The target is FliS, the flagellar secretion chaperone from Candidatus Caldatribacterium, a helical protein of the family that escorts flagellin until it is exported. The surface covered by the binder is a long greasy groove between helices, lined by V50, L57, L64, I67, F72, F83 and L90. Charged residues stud its edges: E60, E65 and E97 are acidic, while K61, R80 and K91 are basic. A good partner must therefore fill the groove with nonpolar side chains and match the charges around it.

Target sequence, FliS: MNAYGAMLVRNYQENSVNTASPVRLVVLLYQGAIRALRLAGCYFQDGDSVKAHSEVLQAEKIVLELIGALNFKEGGEIARNLFQLYQFILKQCALVEAESARELIPSLVRILEGLKEAWQEIEKNGPKITGSV

The binder is a 70-residue minibinder that lays its third and fourth helices, and the loop joining them, over this groove.

Starting binder sequence: MEELKKELKEMGFSDEAIEALFEAGDEVGAEFVEHARRLKRAGLDVELIEILLLLRAIRYKKYFELKKKQ

Predicted starting complex, target first:
């Protein structure tokens, strides 16, 4: 019993570690992108253009990772809709400069926060979010 | 480095795009190749991948130009 129980837990933990919940990974990526964009806004306001652009690069990297994580084969319409939104976010990030950051960054953060909250609601209220991983 | 550029060429990237993606250096270019691999596995057309990565390359160019002024 104990040895069998330990083996089952070990196998379950390996699967959990190696196949972390897709929803949790996606939420962490949104959090990272939001943080990077907020920092960029602060650095643009402070006149630290080098750090500001570095943070925009980080946000763009994260959005590219989100696109790469989409499963178009199994995700269907949801994956295509998310792709269009991520593509829009990338295009808007390309327009972020010292003079546009005050307008663009808050709107990008709002979009990403809304997406993050939608995924968190699925995580909290919908335990059957699997398949597409 | 030449193997990474060859990989992009075999994917269907134009020579002009490959040059732009490596303009900021080999480390940046290697990052683009990694993203291209991921986007290709996700099922995106190479022409779309090229556009998305070129948008990012424009940001790198701005960043490095600003960094030189400091």
């Amino acid at each position: 019993m104990n040895a069998y129980g330990a083996m089952l837990v070990r196998n379950y933990q390996e699967n959990s570690v190696n196949t972390a919940s897709p929803v949790r990974l996606v939420v962490l990526l949104y959090q990272g992108a939001i943080r990077a964009l907020r920092l960029a806004g602060c650095y643009f306001q402070d006149g630290d253009s080098v750090k500001a652009h570095s943070e925009v690069l980080q946000a763009e990297k994260i959005v590219l990772e989100l696109i790469g994580a989409l499963n178009f084969k199994e995700g269907g319409e949801i994956a295509r809709n998310l792709f269009q939104l991520y593509q829009f976010i990338l295009k808007q990030c390309a327009l972020v400069e010292a003079e546009s950051a005050r307008e663009l960054i808050p709107s990008l953060v709002r979009i990403l926060e809304g997406l993050k909250e939608a995924w968190q609601e699925i995580e909290k209220n919908g335990p059957k979010i699997t398949g597409s991983v | 480095m030449e193997e990474l550029k060859k990989e992009l060429k075999e994917m269907g990237f134009s020579d002009e795009a490959i040059e732009a993606l490596f303009e900021a250096g080999d480390e940046v270019g290697a990052e683009f190749v990694e993203h291209a691999r991921r986007l290709k596995r996700a099922g995106l057309d190479v022409e779309l991948i090229e556009i998305l990565l070129l948008l990012r390359a424009i940001r790198y160019k701005k960043y490095f130009e600003l960094k030189k002024k400091q």

In the starting design, the binder's L39, A42 and L44 sat against the target's I67, G68, F72 and F83. Further along, the binder's R56 and R59 both paired with the target's E60, and R59 also hydrogen-bonded to H53 and to the backbone of C93, A94 and V96. The binder's Y63, L66 and Q70 covered the end of the groove near V50.

Every structure and every effect described here comes from computer models; nothing has been tested at the bench.

## Variant 1: L48E

The first variant carried the mutation L48E, at the start of the binder's fourth helix. It was predicted to strengthen binding and became the best design so far. The original leucine only packed against the target's F83. The glutamate kept that contact and added a salt bridge with the target's R80, and the binder's L52 picked up a contact with L64. The likely reason is charge: an acidic side chain suits a spot beside an arginine.

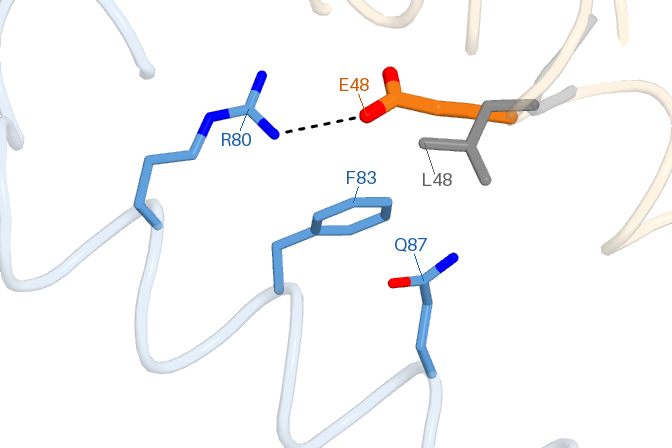
Close-up of L48E, with the old side chain in gray, the new one in orange and the target's R80, F83 and Q87 in blue. Here and below, any dashes link polar atoms that lie close in one sampled model; a bond that most other predictions lack is treated as absent in the text.

## Variant 2: R56E and R59D

Two mutations came together here, R56E and R59D, both on the binder's fourth helix. The pair was predicted to weaken binding severely, so the L48E design stayed the best. Before the change, R56 formed a salt bridge with the target's E60 and packed on L57 and K61, while R59 bonded to H53 and to the backbone of C93, A94 and V96. Afterwards the model could not settle on a reliable placement for the binder. Two new acids close to the target's acidic E60 probably repelled it, though the pair does not show which mutation did more harm.

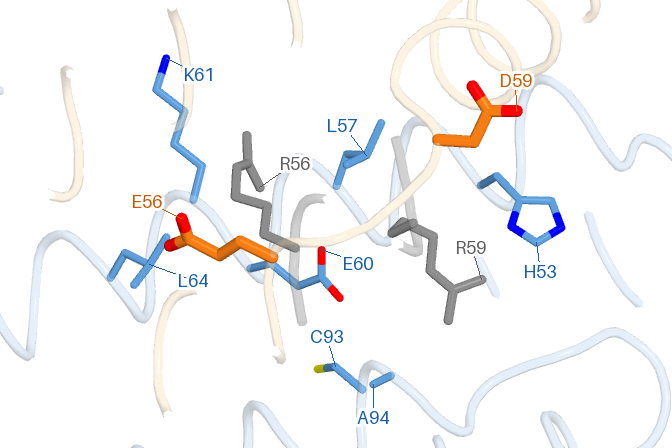
Close-up of R56E and R59D, laid onto the earlier design's pose, near the target's H53, L57, E60, K61, L64, C93 and A94.

## Variant 3: L44Q

The mutation L44Q changed the loop between the binder's third and fourth helices. It was predicted to be neutral, and the best design so far was unchanged. The leucine had packed on the target's I67, F72 and F83; the glutamine kept only F83 but gained a hydrogen bond to Q87. Nearby, the binder's E48 lost its salt bridge with R80, while L39 reached L64 and F83. The new polar bond may have made up for the lost greasy contact.

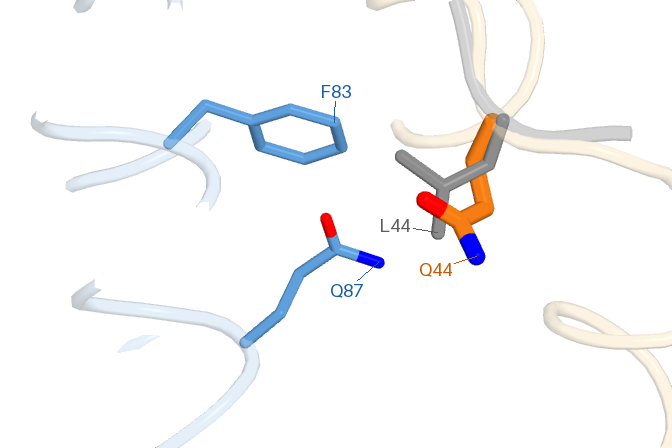
Close-up of L44Q, with the old binder laid onto the new pose, near the target's F83 and Q87.

## Variant 4: R56Y

R56Y replaced a charged residue in the middle of the binder's fourth helix with an aromatic one. The variant was a better predicted binder and became the best design so far. The arginine's salt bridge with the target's E60 and its bond to the backbone of L57 disappeared. In exchange, the tyrosine packed on L57, E60, K61 and L64, and the binder's L52 moved from L64 to F83 and L90. A plausible reading is that a broad aromatic ring suits this largely nonpolar stretch better than a charge does.

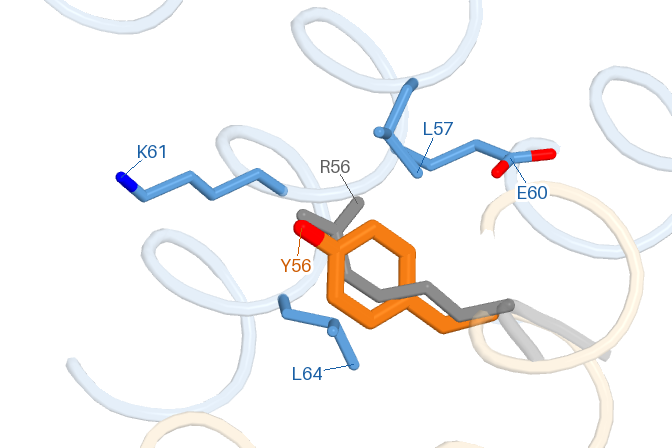
Close-up of R56Y beside the target's L57, E60, K61 and L64.

## Variant 5: L44S

The loop position was changed again, this time by L44S. The variant scored far below the best design so far, which was kept. The leucine's packing on the target's I67, F72 and F83 shrank to a faint touch on the two phenylalanines. New salt bridges appeared elsewhere, from the binder's E31 to K61 and from R38 to E65, but E48 lost its link to R80. Serine is probably too small to fill the space, and it showed no replacement bond of the kind glutamine had made.

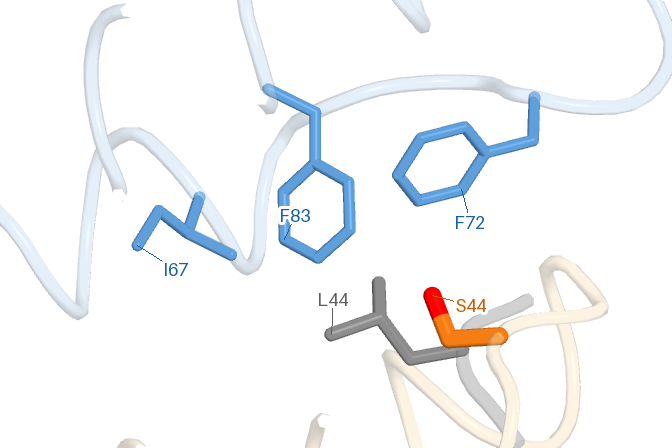
Close-up of L44S near the target's I67, F72 and F83.

## Variant 6: G43I and L66I

This variant joined G43I, in the same loop, with L66I, near the end of the binder's fourth helix. Together they were predicted to be strongly deleterious, and the R56Y design remained the best. G43 had made only light contact with the target's F72 and R80, while L66 packed on S49 and H53. No trustworthy arrangement emerged for the double mutant. Glycine often permits backbone shapes that bulkier residues resist, so G43I is a reasonable suspect, but the two mutations were never separated.

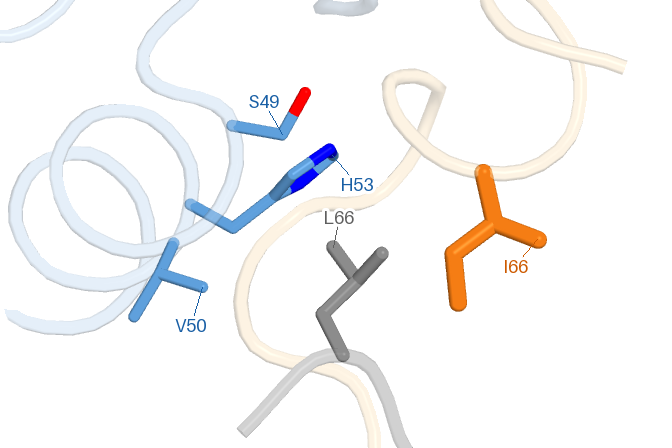
Close-up of L66I, laid onto the earlier design's pose, near the target's S49, V50 and H53.

## Variant 7: L66Y

With L66Y, position 66 was altered alone. The mutation was predicted to be neutral, and the best design so far did not change. Leucine and tyrosine both packed on the target's S49 and H53. That shared footprint probably explains the even result: the site seems to accept either a nonpolar or an aromatic side chain.

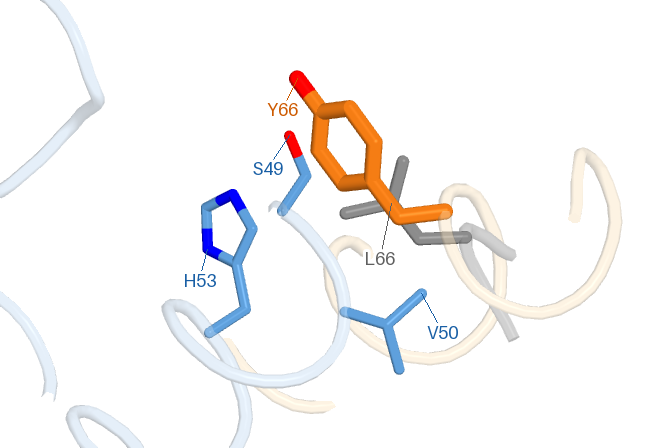
Close-up of L66Y beside the target's S49, V50 and H53.

## Variant 8: L39D

L39D put an acid on the binder's third helix, facing the groove. It was predicted to diminish binding drastically and was not carried forward. The leucine had packed on the target's I67; with aspartate, the modelled complex lost any dependable pose. A charged side chain is likely a poor match for this greasy patch.

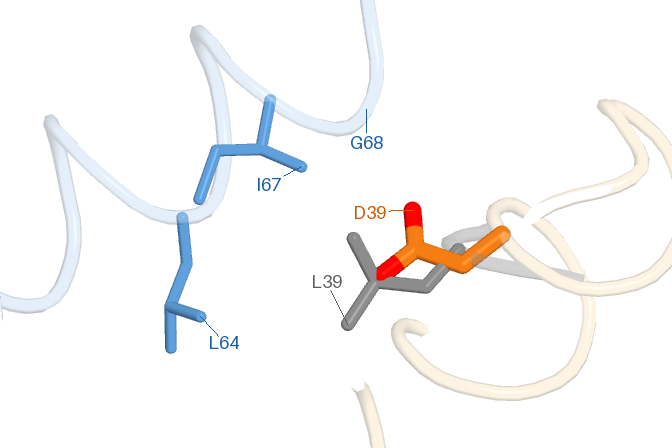
Close-up of L39D, laid onto the earlier design's pose, near the target's L64, I67 and G68.

## Variant 9: R38Y

Next door on the third helix, the mutation was R38Y. Its predicted binding was on a par with the best design so far, which stayed in place. The arginine had only grazed the target's E65 and G68. The tyrosine packed on both and hydrogen-bonded to the backbone of E65 and A69. The contacts look richer, yet they do not explain why the prediction failed to move.

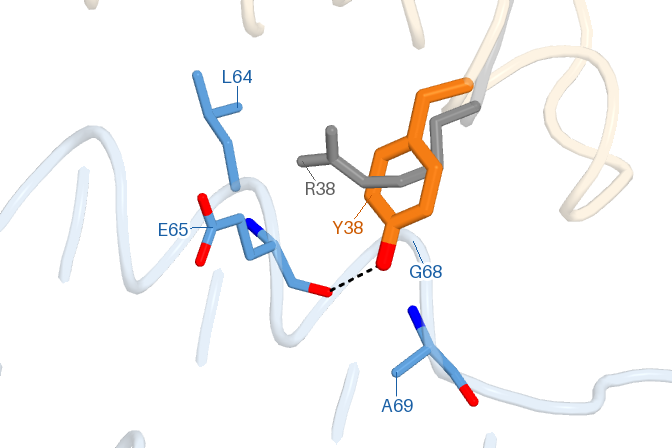
Close-up of R38Y near the target's L64, E65, G68 and A69.

## Variant 10: Q70E

Q70E changed the binder's last residue, in its flexible tail. The mutation was predicted to make no real difference, so the best design so far was retained. Both side chains packed on the target's V50, although the glutamate also brought a negative charge close to D48. Keeping the V50 contact may have offset any mild repulsion.

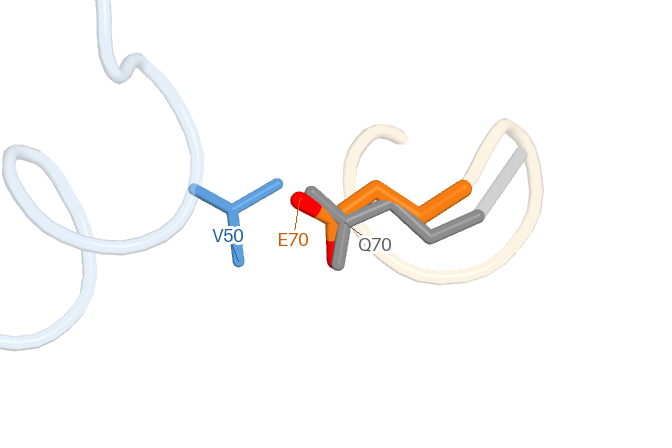
Close-up of Q70E beside the target's V50.

## Variant 11: Q70L

The same tail position was then given a leucine, Q70L. This was a poorer predicted binder, and the best design so far stood. The leucine no longer held the target's V50, and a salt bridge between the binder's R59 and the target's E97 was lost as well. Those losses agree with the result, but the contacts do not show why a nonpolar residue should let go of a valine.

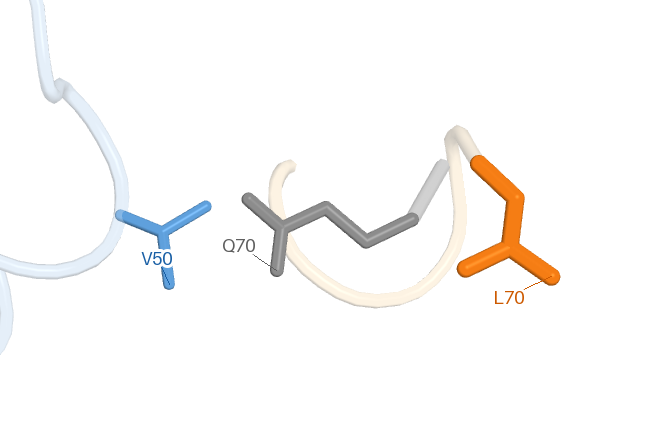
Close-up of Q70L near the target's V50.

## Variant 12: E31Y

E31Y altered the start of the binder's third helix. It was predicted to weaken binding, and the mutation was dropped. The glutamate had barely met the target's K61, whereas the tyrosine packed against it. More contact did not help; losing a negative charge near a lysine may have cost more than the ring returned.

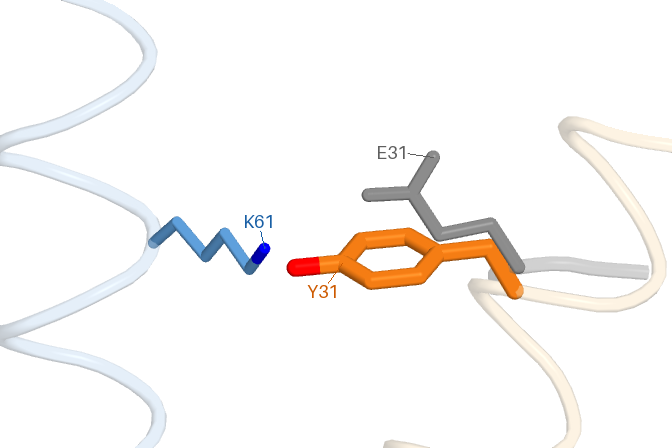
Close-up of E31Y beside the target's K61.

## Variant 13: F32I and H35F

Two third-helix mutations arrived together, F32I and H35F. The pair was predicted to boost binding and became the best design so far. Residue 32 had no steady contact with the target before or after. At position 35, a histidine that lightly touched K61 and L64 gave way to a phenylalanine packed on K61, L64 and E65. The binder's E31 also formed a salt bridge with K61, and L55 reached A94. The larger nonpolar ring at 35 is the likelier source of the gain, but the two mutations were not tested apart.

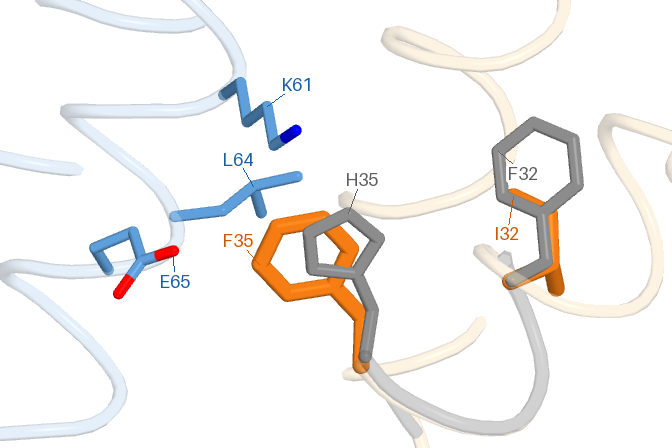
Close-up of H35F and F32I near the target's K61, L64 and E65.

## Variant 14: L21M and I49M

L21M, on the binder's second helix, was paired with I49M, on its fourth. The variant was predicted to be neutral, leaving the best design so far as it was. Neither position touched the target in either form. A few contacts made by the binder's L52, L55 and Y63 vanished, without a visible penalty. Swapping one nonpolar side chain for another away from the interface probably changes little.

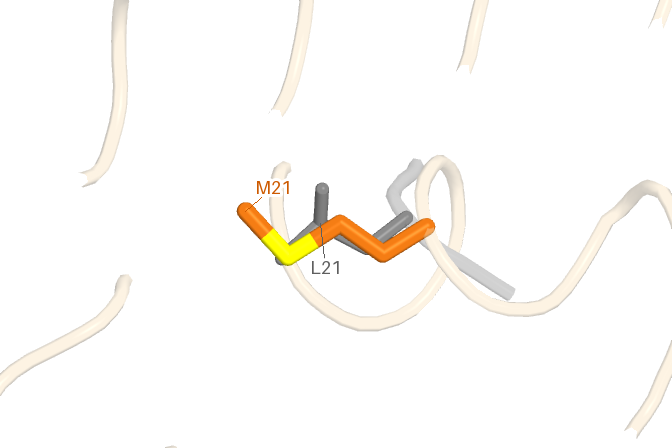
Close-up of L21M, with no target residue near enough to be drawn.

## Variant 15: E31S and L39I

This variant combined E31S and L39I, both on the third helix. It scored far below the best design so far, which was kept. Serine gave up the salt bridge with the target's K61. Isoleucine left I67 for F72 and F83, and the binder's E48 lost its salt bridge with R80. The lost charge pairs may account for part of the drop, but the shares of the two mutations cannot be told apart.

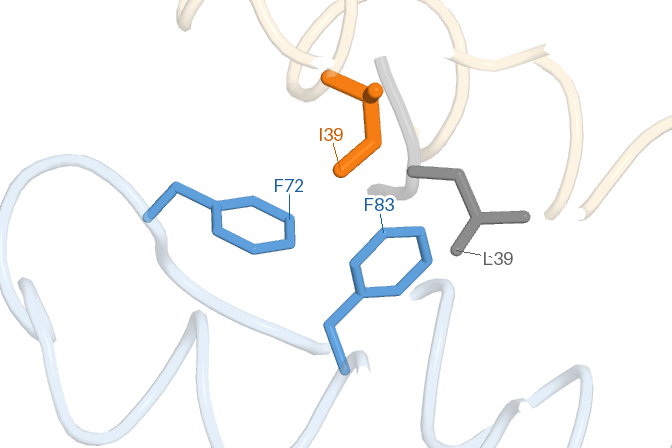
Close-up of L39I, with the old binder laid onto the new pose, near the target's F72 and F83.

## Variant 16: K40R

K40R exchanged one basic residue for another on the third helix. It was predicted to be neutral and was not carried forward. Neither side chain had a steady contact with the target, and the positive charge was preserved, which fits the lack of change.

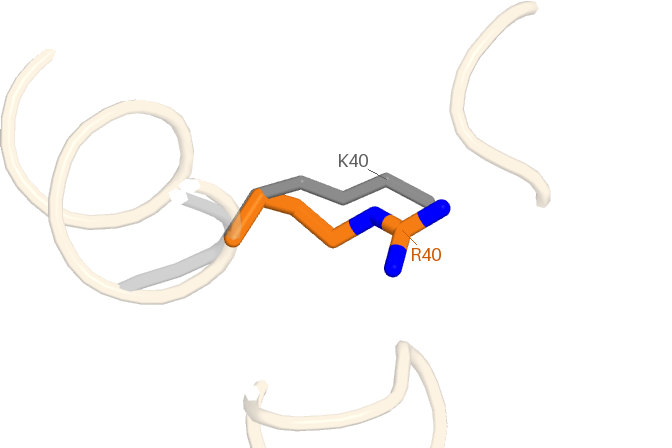
Close-up of K40R, with no target residue near enough to be drawn.

## The best design overall

The overall best was the design carrying L48E, R56Y, F32I and H35F, predicted to bind far better than the starting one.

Final binder sequence: MEELKKELKEMGFSDEAIEALFEAGDEVGAEIVEFARRLKRAGLDVEEIEILLLLYAIRYKKYFELKKKQ

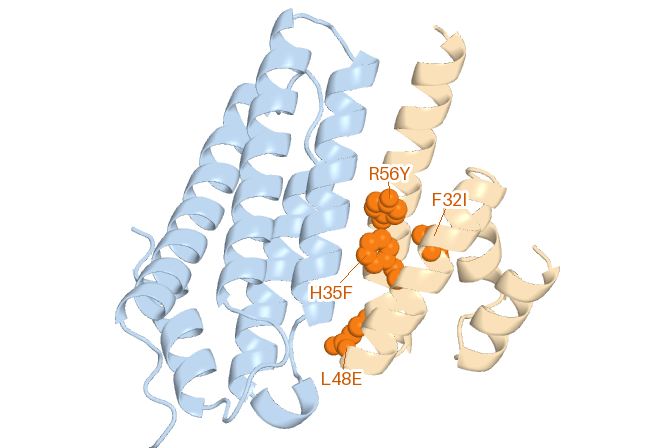
The whole final complex, with the target in pale blue, the binder in pale orange and the side chains that differ from the start as orange spheres.

## What this target wants from a binder

The predictions favor a binder that fills the FliS groove with nonpolar and aromatic side chains and places charges only where the target offers a partner. Along the binder's third helix, leucine at 39 suits the patch around the target's I67, and aspartate there should be avoided. Phenylalanine at 35 looks favorable over K61 and L64, with the caveat that it came with F32I. Glutamate at 31 is worth keeping near K61: tyrosine was predicted to be worse, and serine fell far behind in a pair.

In the loop, position 44 needs a side chain with reach. Leucine and glutamine were predicted to be about equal, though in an earlier design, and serine was much poorer. Glycine at 43 is safest left alone, although its replacement was tested only alongside another mutation.

On the fourth helix, glutamate at 48 pairs with the target's R80, and tyrosine at 56 covers L57, K61 and L64. Arginine at 59 links to H53, E60, E97 and the backbone of C93, A94 and V96. Acids at 56 and 59 together are best avoided beside E60. Position 66 accepts leucine or tyrosine, and the tail at 70 accepts glutamine or glutamate but not, by these predictions, leucine.

More contacts did not always mean a better prediction, as R38Y and E31Y showed. The kind of contact, and what is given up for it, deserves as much attention as the number.